# A minibinder for ribosomal protein S6, substitution by substitution

The binder covers a surface of the 30S ribosomal protein S6 from Buchnera aphidicola made up of a β-sheet edge, the adjoining sheet face, nearby loops and part of a helix. The binder has 91 residues. Its first strand pairs with the sheet edge, and two helices lie against the face.

Target sequence: MVLLNMKNYEIVLIFHPGNSNLVSKILEKYVSFIKEQGGLIHRIEDWGRKHLSYPIKKVHKGHYILMNIEVLIDTINNLEKKIRFDENILRNLIISVNKIFKSKSPMALLQDLDKKSLEKK

Starting binder: SDEPGDVTLMVSFPPEDHISSYVVEYHPQDDGLIIVYDADGEEVDAEPYLDELRSLFQQFQAAKKNGEATGEILLGLMLTMEALDRDLQAQ

Computed backbone of the complex, before any changes:
Amino acid sequence: MVLLNMKNYEIVLIFHPGNSNLVSKILEKYVSFIKEQGGLIHRIEDWGRKHLSYPIKKVHKGHYILMNIEVLIDTINNLEKKIRFDENILRNLIISVNKIFKSKSPMALLQDLDKKSLEKK
Amino acid sequence: SDEPGDVTLMVSFPPEDHISSYVVEYHPQDDGLIIVYDADGEEVDAEPYLDELRSLFQQFQAAKKNGEATGEILLGLMLTMEALDRDLQAQ
């Protein structure tokens, strides 16, 4: 029935504002990693530079990227580690839902009850 | 199929010499229970932020159900967790 145990994630990345001209290159690295691991990228939103509510490392703006992706649990775990240690990324947030509401998820019938979700609560 | 499921949020704040990481669980079927874990898996006291987090999670699930954009809600979640992180680091 299900070809892969993939789940839908929404990700927020805030890049250092001095790297705005590099955001496309850095993002392409992550996009290539996701695709190489068999994942799908459903949407990328580039919100540009926005004011931060607090200074981060003496900067007052960040470059915001939002992503909607569909990947295996092993892929998101590896991606999270890459993002967490990437010096170009000031902040990150990853969110998943056990049930995916159909209108925003192309794979709304794919649920988060894969074998890894039972181990990672 | 409109049943709200549990939500898991992962967020990291790479301060200068340390990385703060949190996992937030939201359980809408358990009276909107929210549990926040630090990087060591220990529960943290998020009481000052629980009402705001719950409101944002409820907005997130409503937006998903209605096919609405979620980006501003996700930014709100990140900012709220950053405020919590700052309070914890100040202790």

All complex structures here are predictions, and effects on binding are computed from them rather than measured. Each variant is built on and compared with the incumbent, the best design so far. Substitutions always refer to the binder.

## The sheet edge and neighboring target helix

What does Ser12Arg do? The serine, in the binder's first strand, forms a backbone hydrogen bond with target Asn92 and rests against target Arg84.

Result: The variant is predicted to bind worse and is set aside. Arginine keeps those contacts, but the binder shifts: its Met10 reaches target Glu80, while its Ile19 leaves target Arg84 and Phe85. A long, positive side chain may be hard to accommodate beside Arg84.

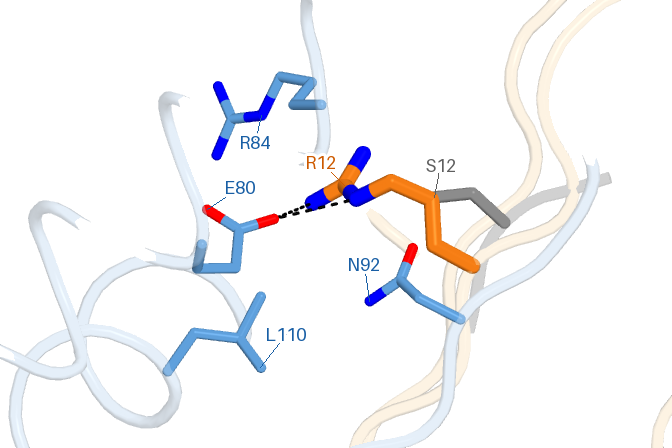
Ser12Arg near target Glu80, Arg84 and Asn92, with the old side chain gray, the new one orange and target residues blue. Each close-up shows one of several predicted models, with close polar atoms joined by dashes; the discussion ignores those that don't recur across predictions.

How does Ile19Met fare? This second-strand isoleucine lies against target Arg84 and Phe85.

Result: The substitution is predicted to be neutral, so isoleucine stays. Methionine meets the same residues, suggesting that either hydrophobic shape can cover this patch.

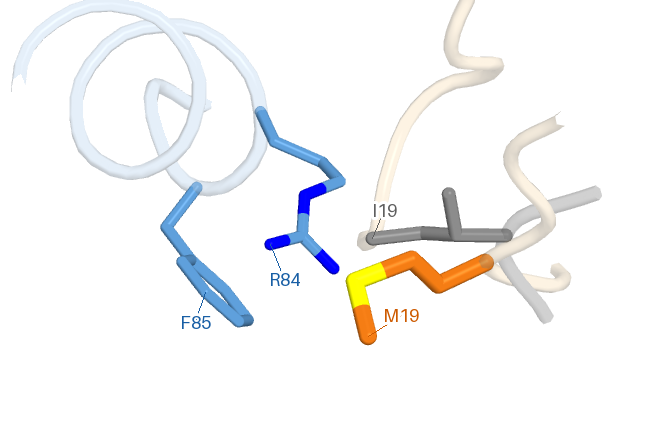
Ile19Met beside target Arg84 and Phe85.

What about Ser12Thr, which adds a methyl group to the serine contacting target Arg84 and Asn92?

Result: It is predicted to impair binding and is dropped. Threonine retains the contacts and adds a hydrogen bond to target Glu80, so the contacts do not explain the loss. Together with the arginine variant, this suggests a preference for a small, unbranched residue.

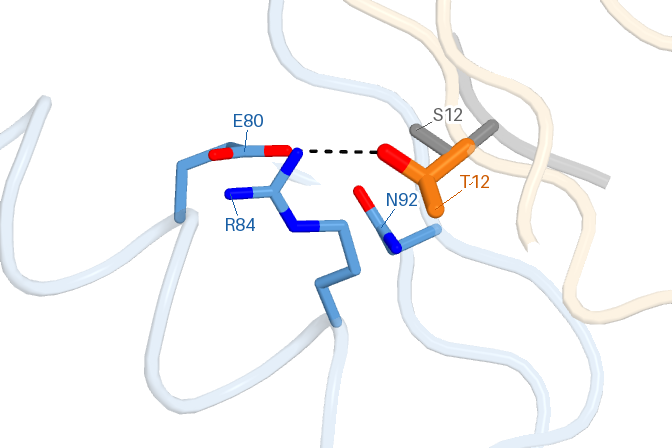
Ser12Thr with target Glu80, Arg84 and Asn92.

## The binder's helices and their connecting loop

Does Glu68Asp matter? It shortens an acidic loop residue that has no persistent contact with the target.

Result: The change is predicted to be tolerated, but is not kept. Aspartate also stays clear of the target, which probably explains the indifference.

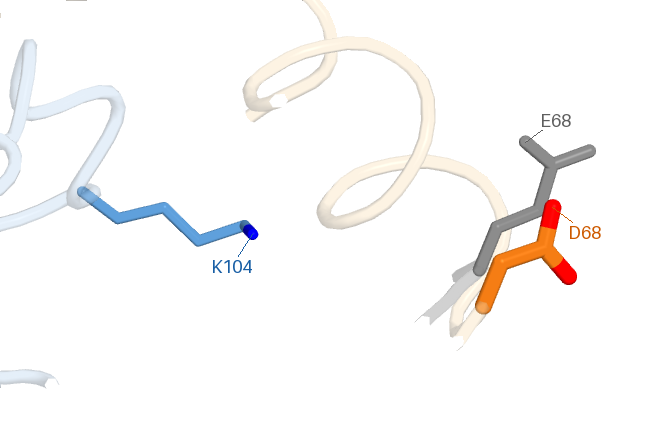
Glu68Asp shown with target Lys104.

What follows from Glu82Tyr? The glutamate, in the binder's second helix, forms a salt bridge with target Arg91.

Result: Tyrosine is predicted to be deleterious, and glutamate remains. The ring lies against target Tyr54 and Arg91, but this packing apparently cannot replace the charge pair.

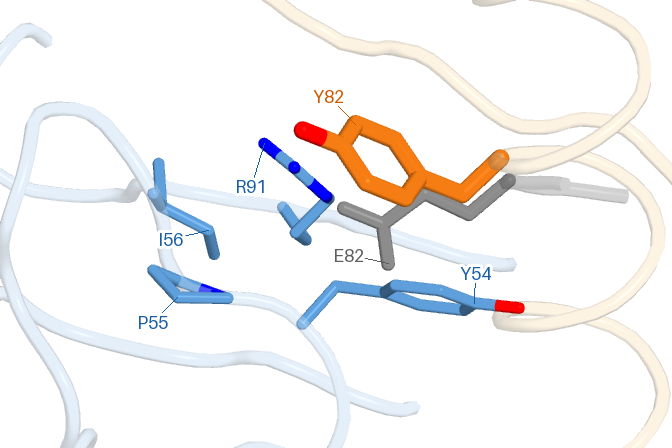
Glu82Tyr among target Tyr54, Pro55, Ile56 and Arg91.

How does the interface respond to Leu74Glu? This second-helix leucine sits against target Glu10, Val12, Leu93 and Ile95.

Result: The effect is predicted to be neutral, and the incumbent stands. Glutamate brings a like charge close to Glu10 but still touches the hydrophobic residues. Its methylene groups may preserve enough packing, and new hydrogen bonds elsewhere may offset the repulsion.

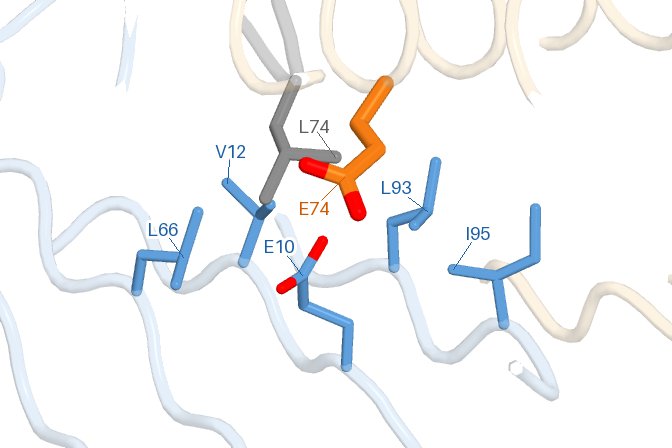
Leu74Glu facing target Glu10, Val12, Leu93 and Ile95.

What is the effect of Phe60Leu? The ring extends from the binder's first helix onto target Glu10, Ile95 and Val97.

Result: This variant is predicted to bind worse and is discarded. Leucine reaches only Ile95, and farther away the binder loses some packing with target Arg84 and Phe85. Either loss could contribute, so the outcome need not mean that a ring is required.

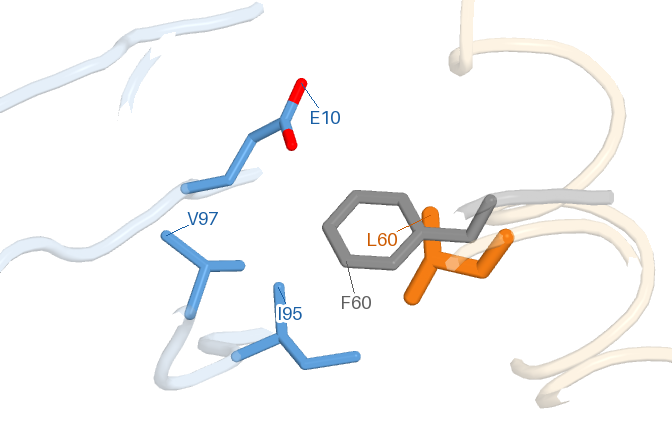
Phe60Leu against target Glu10, Ile95 and Val97.

What happens with Glu68Ile/Glu82Leu? Binder Glu68 has no regular target partner, while Glu82 pairs with target Arg91.

Result: The pair is predicted to be damaging, and neither substitution is kept. Ile68 stays off the target, and Leu82 only grazes target Ile56 and Arg91. The lost salt bridge is a plausible cause, as with Glu82Tyr, although this variant does not separate the two changes.

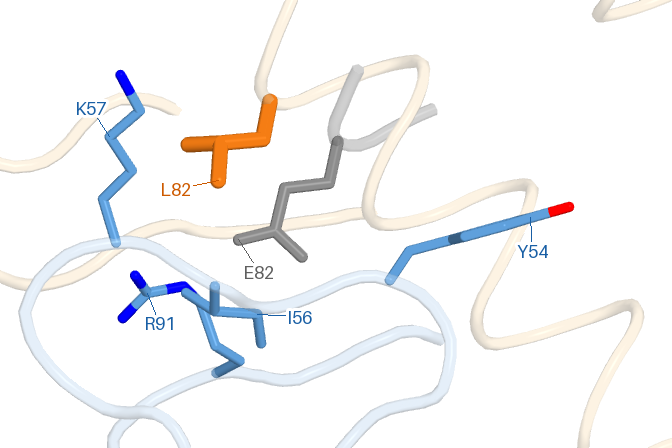
Glu82Leu near target Tyr54, Ile56 and Arg91.

## The end of the binder's first strand

What does Pro14Arg bring? The proline rests on target Leu90.

Result: It is predicted to improve binding, and the variant becomes the incumbent. Arginine lies against target Glu87 and Leu90, hydrogen-bonds to the backbone of target Arg84, and pairs its own backbone with Leu90. Proline has no backbone NH to donate, so the gain may reflect extended strand pairing as well as the longer side chain.

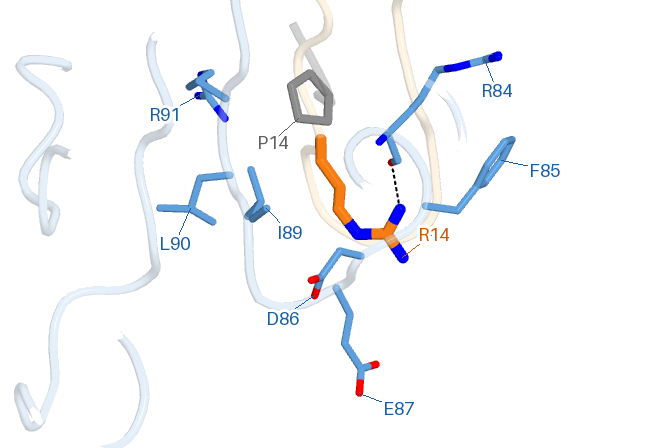
Pro14Arg with target Arg84, Glu87 and Leu90.

And Pro15Tyr, next door? This proline makes no lasting contact with the target.

Result: The substitution is predicted to be beneficial and joins Arg14 in the incumbent. Tyrosine only brushes target Arg91, but the backbone of binder Arg14 gains a hydrogen bond to that residue. Removing proline may let the strand settle better, with the ring itself contributing little.

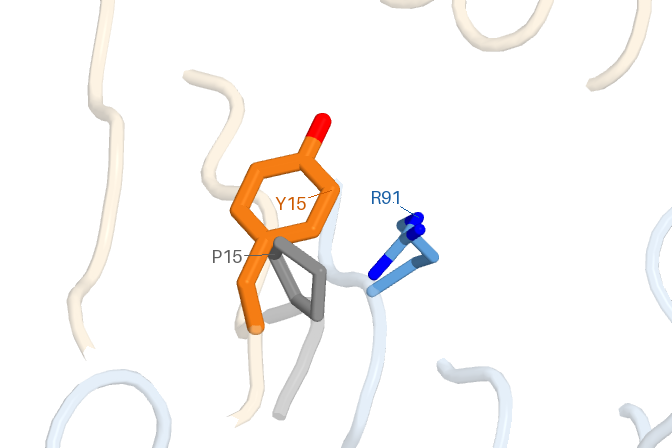
Pro15Tyr beside target Arg91.

## The sheet face

How does Thr70Ser/Glu72Phe fare? In the binder's second helix, Thr70 hydrogen-bonds to target Glu10, and Glu72 lightly touches target Trp47.

Result: The combination is predicted to be neutral and is not adopted. Serine keeps the hydrogen bond, and phenylalanine merely skims Trp47, so the interface seems little altered.

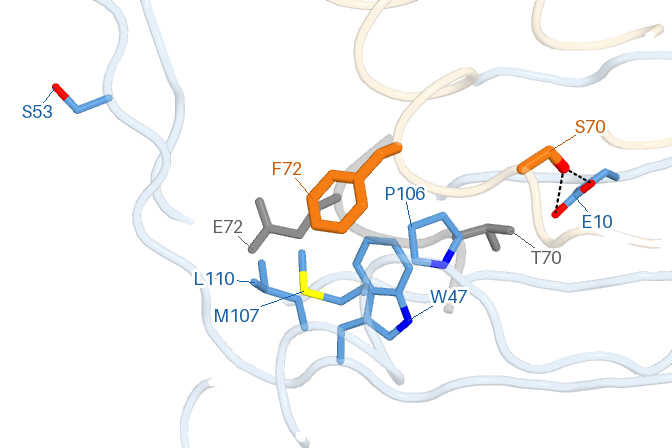
Thr70Ser/Glu72Phe with target residues including Glu10 and Trp47.

What comes of Gly71Leu? The glycine has only marginal contact with target Trp47 and Leu66.

Result: Leucine is predicted to be tolerated, and glycine stays. The new side chain settles against target Val12, Trp47 and Leu66, while other contacts disappear, including that of binder Leu75 with Trp47. The gains and losses may cancel.

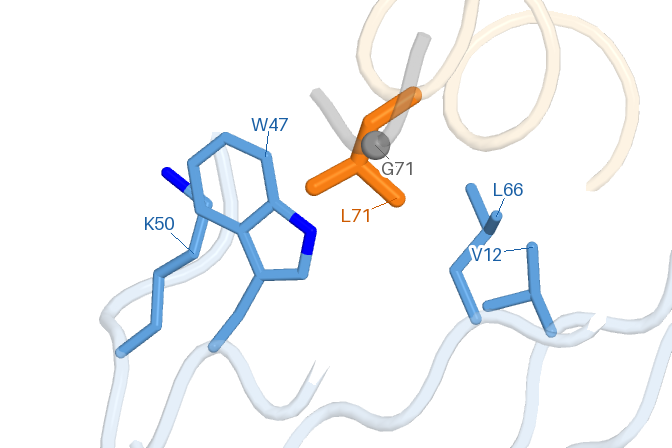
Gly71Leu facing target Val12, Trp47 and Leu66.

What does Thr70Val do? It swaps a hydroxyl for a methyl group in the residue that hydrogen-bonds to target Glu10.

Result: Binding is predicted to be about the same, leaving the incumbent in place. Valine touches Glu10 without the hydrogen bond, and binder Lys64 gains one to target Asn8. The hydroxyl therefore appears dispensable.

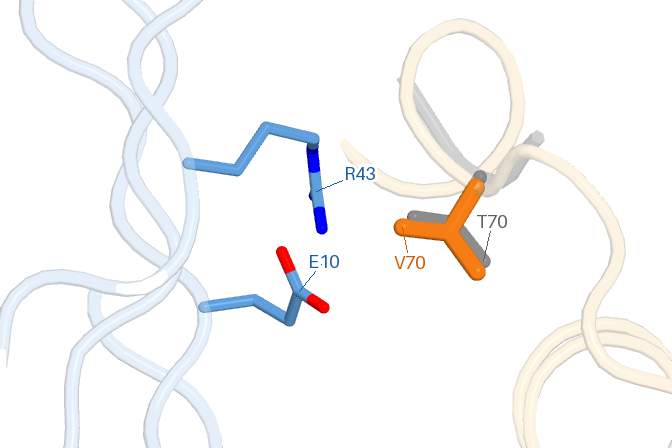
Thr70Val near target Glu10 and Arg43.

What about Phe60Tyr/Leu79Asp? Binder Phe60 covers target Glu10, Ile95 and Val97, while binder Leu79 lies against Leu52, Tyr54 and Ile56 of the target.

Result: The pair is predicted to be advantageous, and both substitutions enter the incumbent. Tyrosine keeps the ring's packing and adds a hydrogen bond to Glu10. Aspartate trades hydrophobic contacts for a hydrogen bond to target Ser53. Either polar contact might help, but neither can be credited alone.

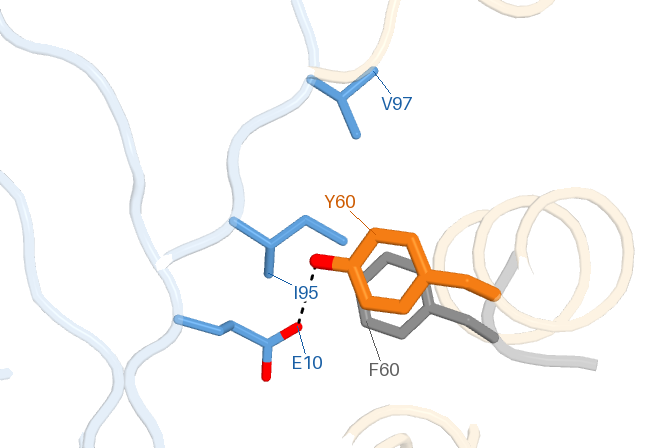
Phe60Tyr with target Glu10, Ile95 and Val97.

Does Leu75Ile change anything? The leucine leans on target Trp47 and Tyr64.

Result: It is predicted to be neutral and is not carried forward. Isoleucine meets the same rings, which seem to accept either branching pattern.

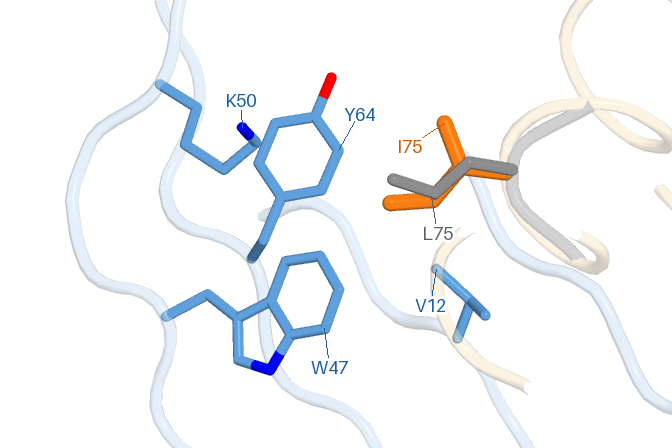
Leu75Ile against target Trp47 and Tyr64.

## The target's edge strand and a nearby loop

What is the effect of Ser12Pro/Met78Glu? Binder Ser12 pairs with the backbone of target Asn92, and binder Met78 nestles among target Val12, Ile14, Arg91, Asn92 and Leu93.

Result: The variant is predicted to bind far worse and is rejected. Proline touches target Arg84 and Asn92 but loses the backbone hydrogen bond, while glutamate exchanges methionine's packing for a salt bridge with Arg91. The binder shifts, and its Arg14 loses hold of target Leu90 and Arg91. Broken strand pairing and lost hydrophobic packing may both contribute, in unknown shares.

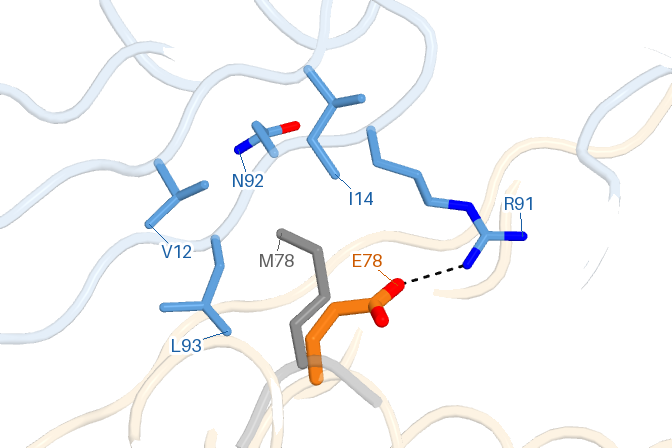
Met78Glu among target Val12, Ile14, Arg91, Asn92 and Leu93.

How does Tyr60Ile fare? The tyrosine hydrogen-bonds to target Glu10 and lies across that residue, Ile95 and Val97.

Result: Isoleucine is predicted to be tolerated, though tyrosine stays. It barely reaches target Val97, but binder Val7 and Lys64 now contact that residue and may compensate. The contacts do not clearly explain the contrast with Phe60Leu, which was made in a different incumbent.

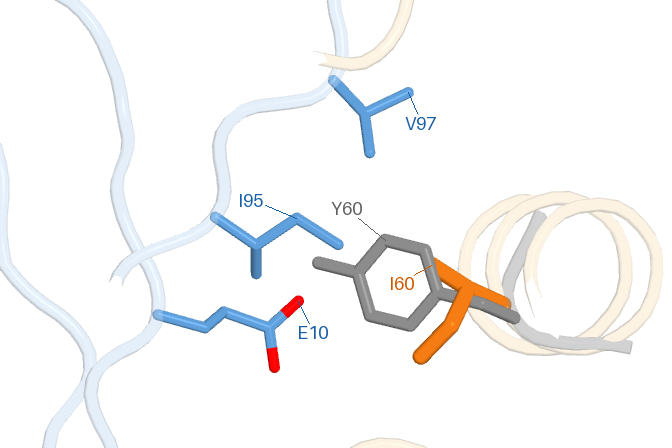
Tyr60Ile near target Glu10, Ile95 and Val97.

And Tyr60Trp, which offers a larger ring to the same target Glu10, Ile95 and Val97?

Result: The substitution is predicted to be neutral, and the incumbent is retained. Tryptophan preserves the packing and the hydrogen bond and also reaches target Ser96. The extra coverage apparently adds little.

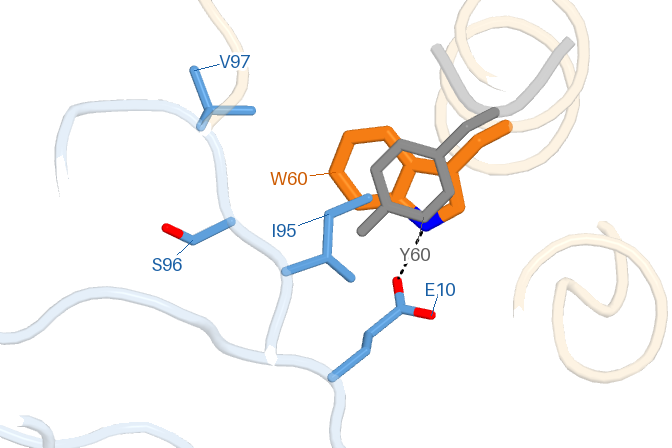
Tyr60Trp across target Glu10, Ile95, Ser96 and Val97.

What does Glu16Pro do? This loop glutamate rests against target Lys57 and forms a salt bridge with it.

Result: The variant is predicted to bind about as well and is not adopted. Proline makes only glancing contact with target Ile56 and Lys57. The salt bridge may be worth little because it joins loops where water can compete for the charges.

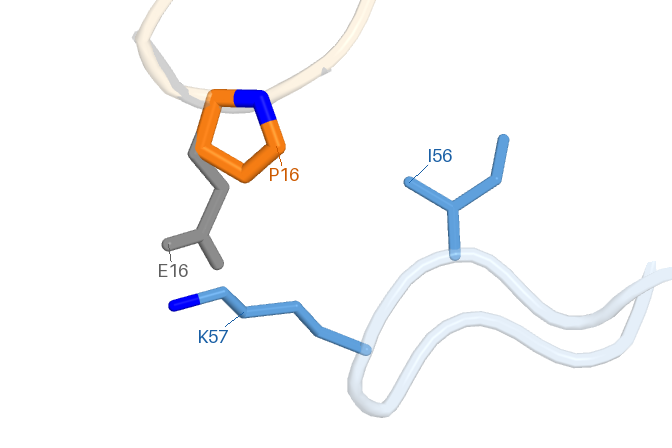
Glu16Pro beside target Ile56 and Lys57.

## The whole interface

The best design overall carries Pro14Arg/Pro15Tyr/Phe60Tyr/Leu79Asp. It is predicted to bind far better than the starting binder, and its interface is modelled with confidence.

Final binder: SDEPGDVTLMVSFRYEDHISSYVVEYHPQDDGLIIVYDADGEEVDAEPYLDELRSLFQQYQAAKKNGEATGEILLGLMDTMEALDRDLQAQ

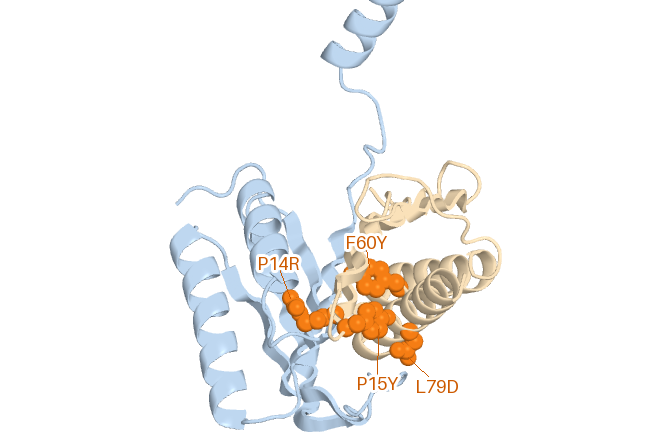
The final complex, with the target pale blue, the binder pale orange and side chains that differ from the start as orange spheres.

The predictions favor a binder strand that pairs with the target's edge, through the backbones of binder positions 6, 8, 10, 12 and 14 and target Asn98, Ser96, Ile94, Asn92 and Leu90. They prefer a small serine at 12, and arginine at 14 and tyrosine at 15 over proline.

On the sheet face, the favored design places hydrophobic Met78 against target Val12, Ile14 and Leu93, and Leu75 against target Trp47 and Tyr64, where isoleucine also serves. Binder position 82 does best as a glutamate paired with target Arg91. Binder Tyr60 and Asp79 are favored together, although position 60 then accepts isoleucine or tryptophan. Binder positions 16, 19, 68, 70, 71, 72 and 74 each show some latitude.

The changes to avoid, by these predictions, are arginine or threonine at binder position 12, loss of the acid at 82, leucine in place of Phe60 and, above all, proline at 12 combined with glutamate at 78.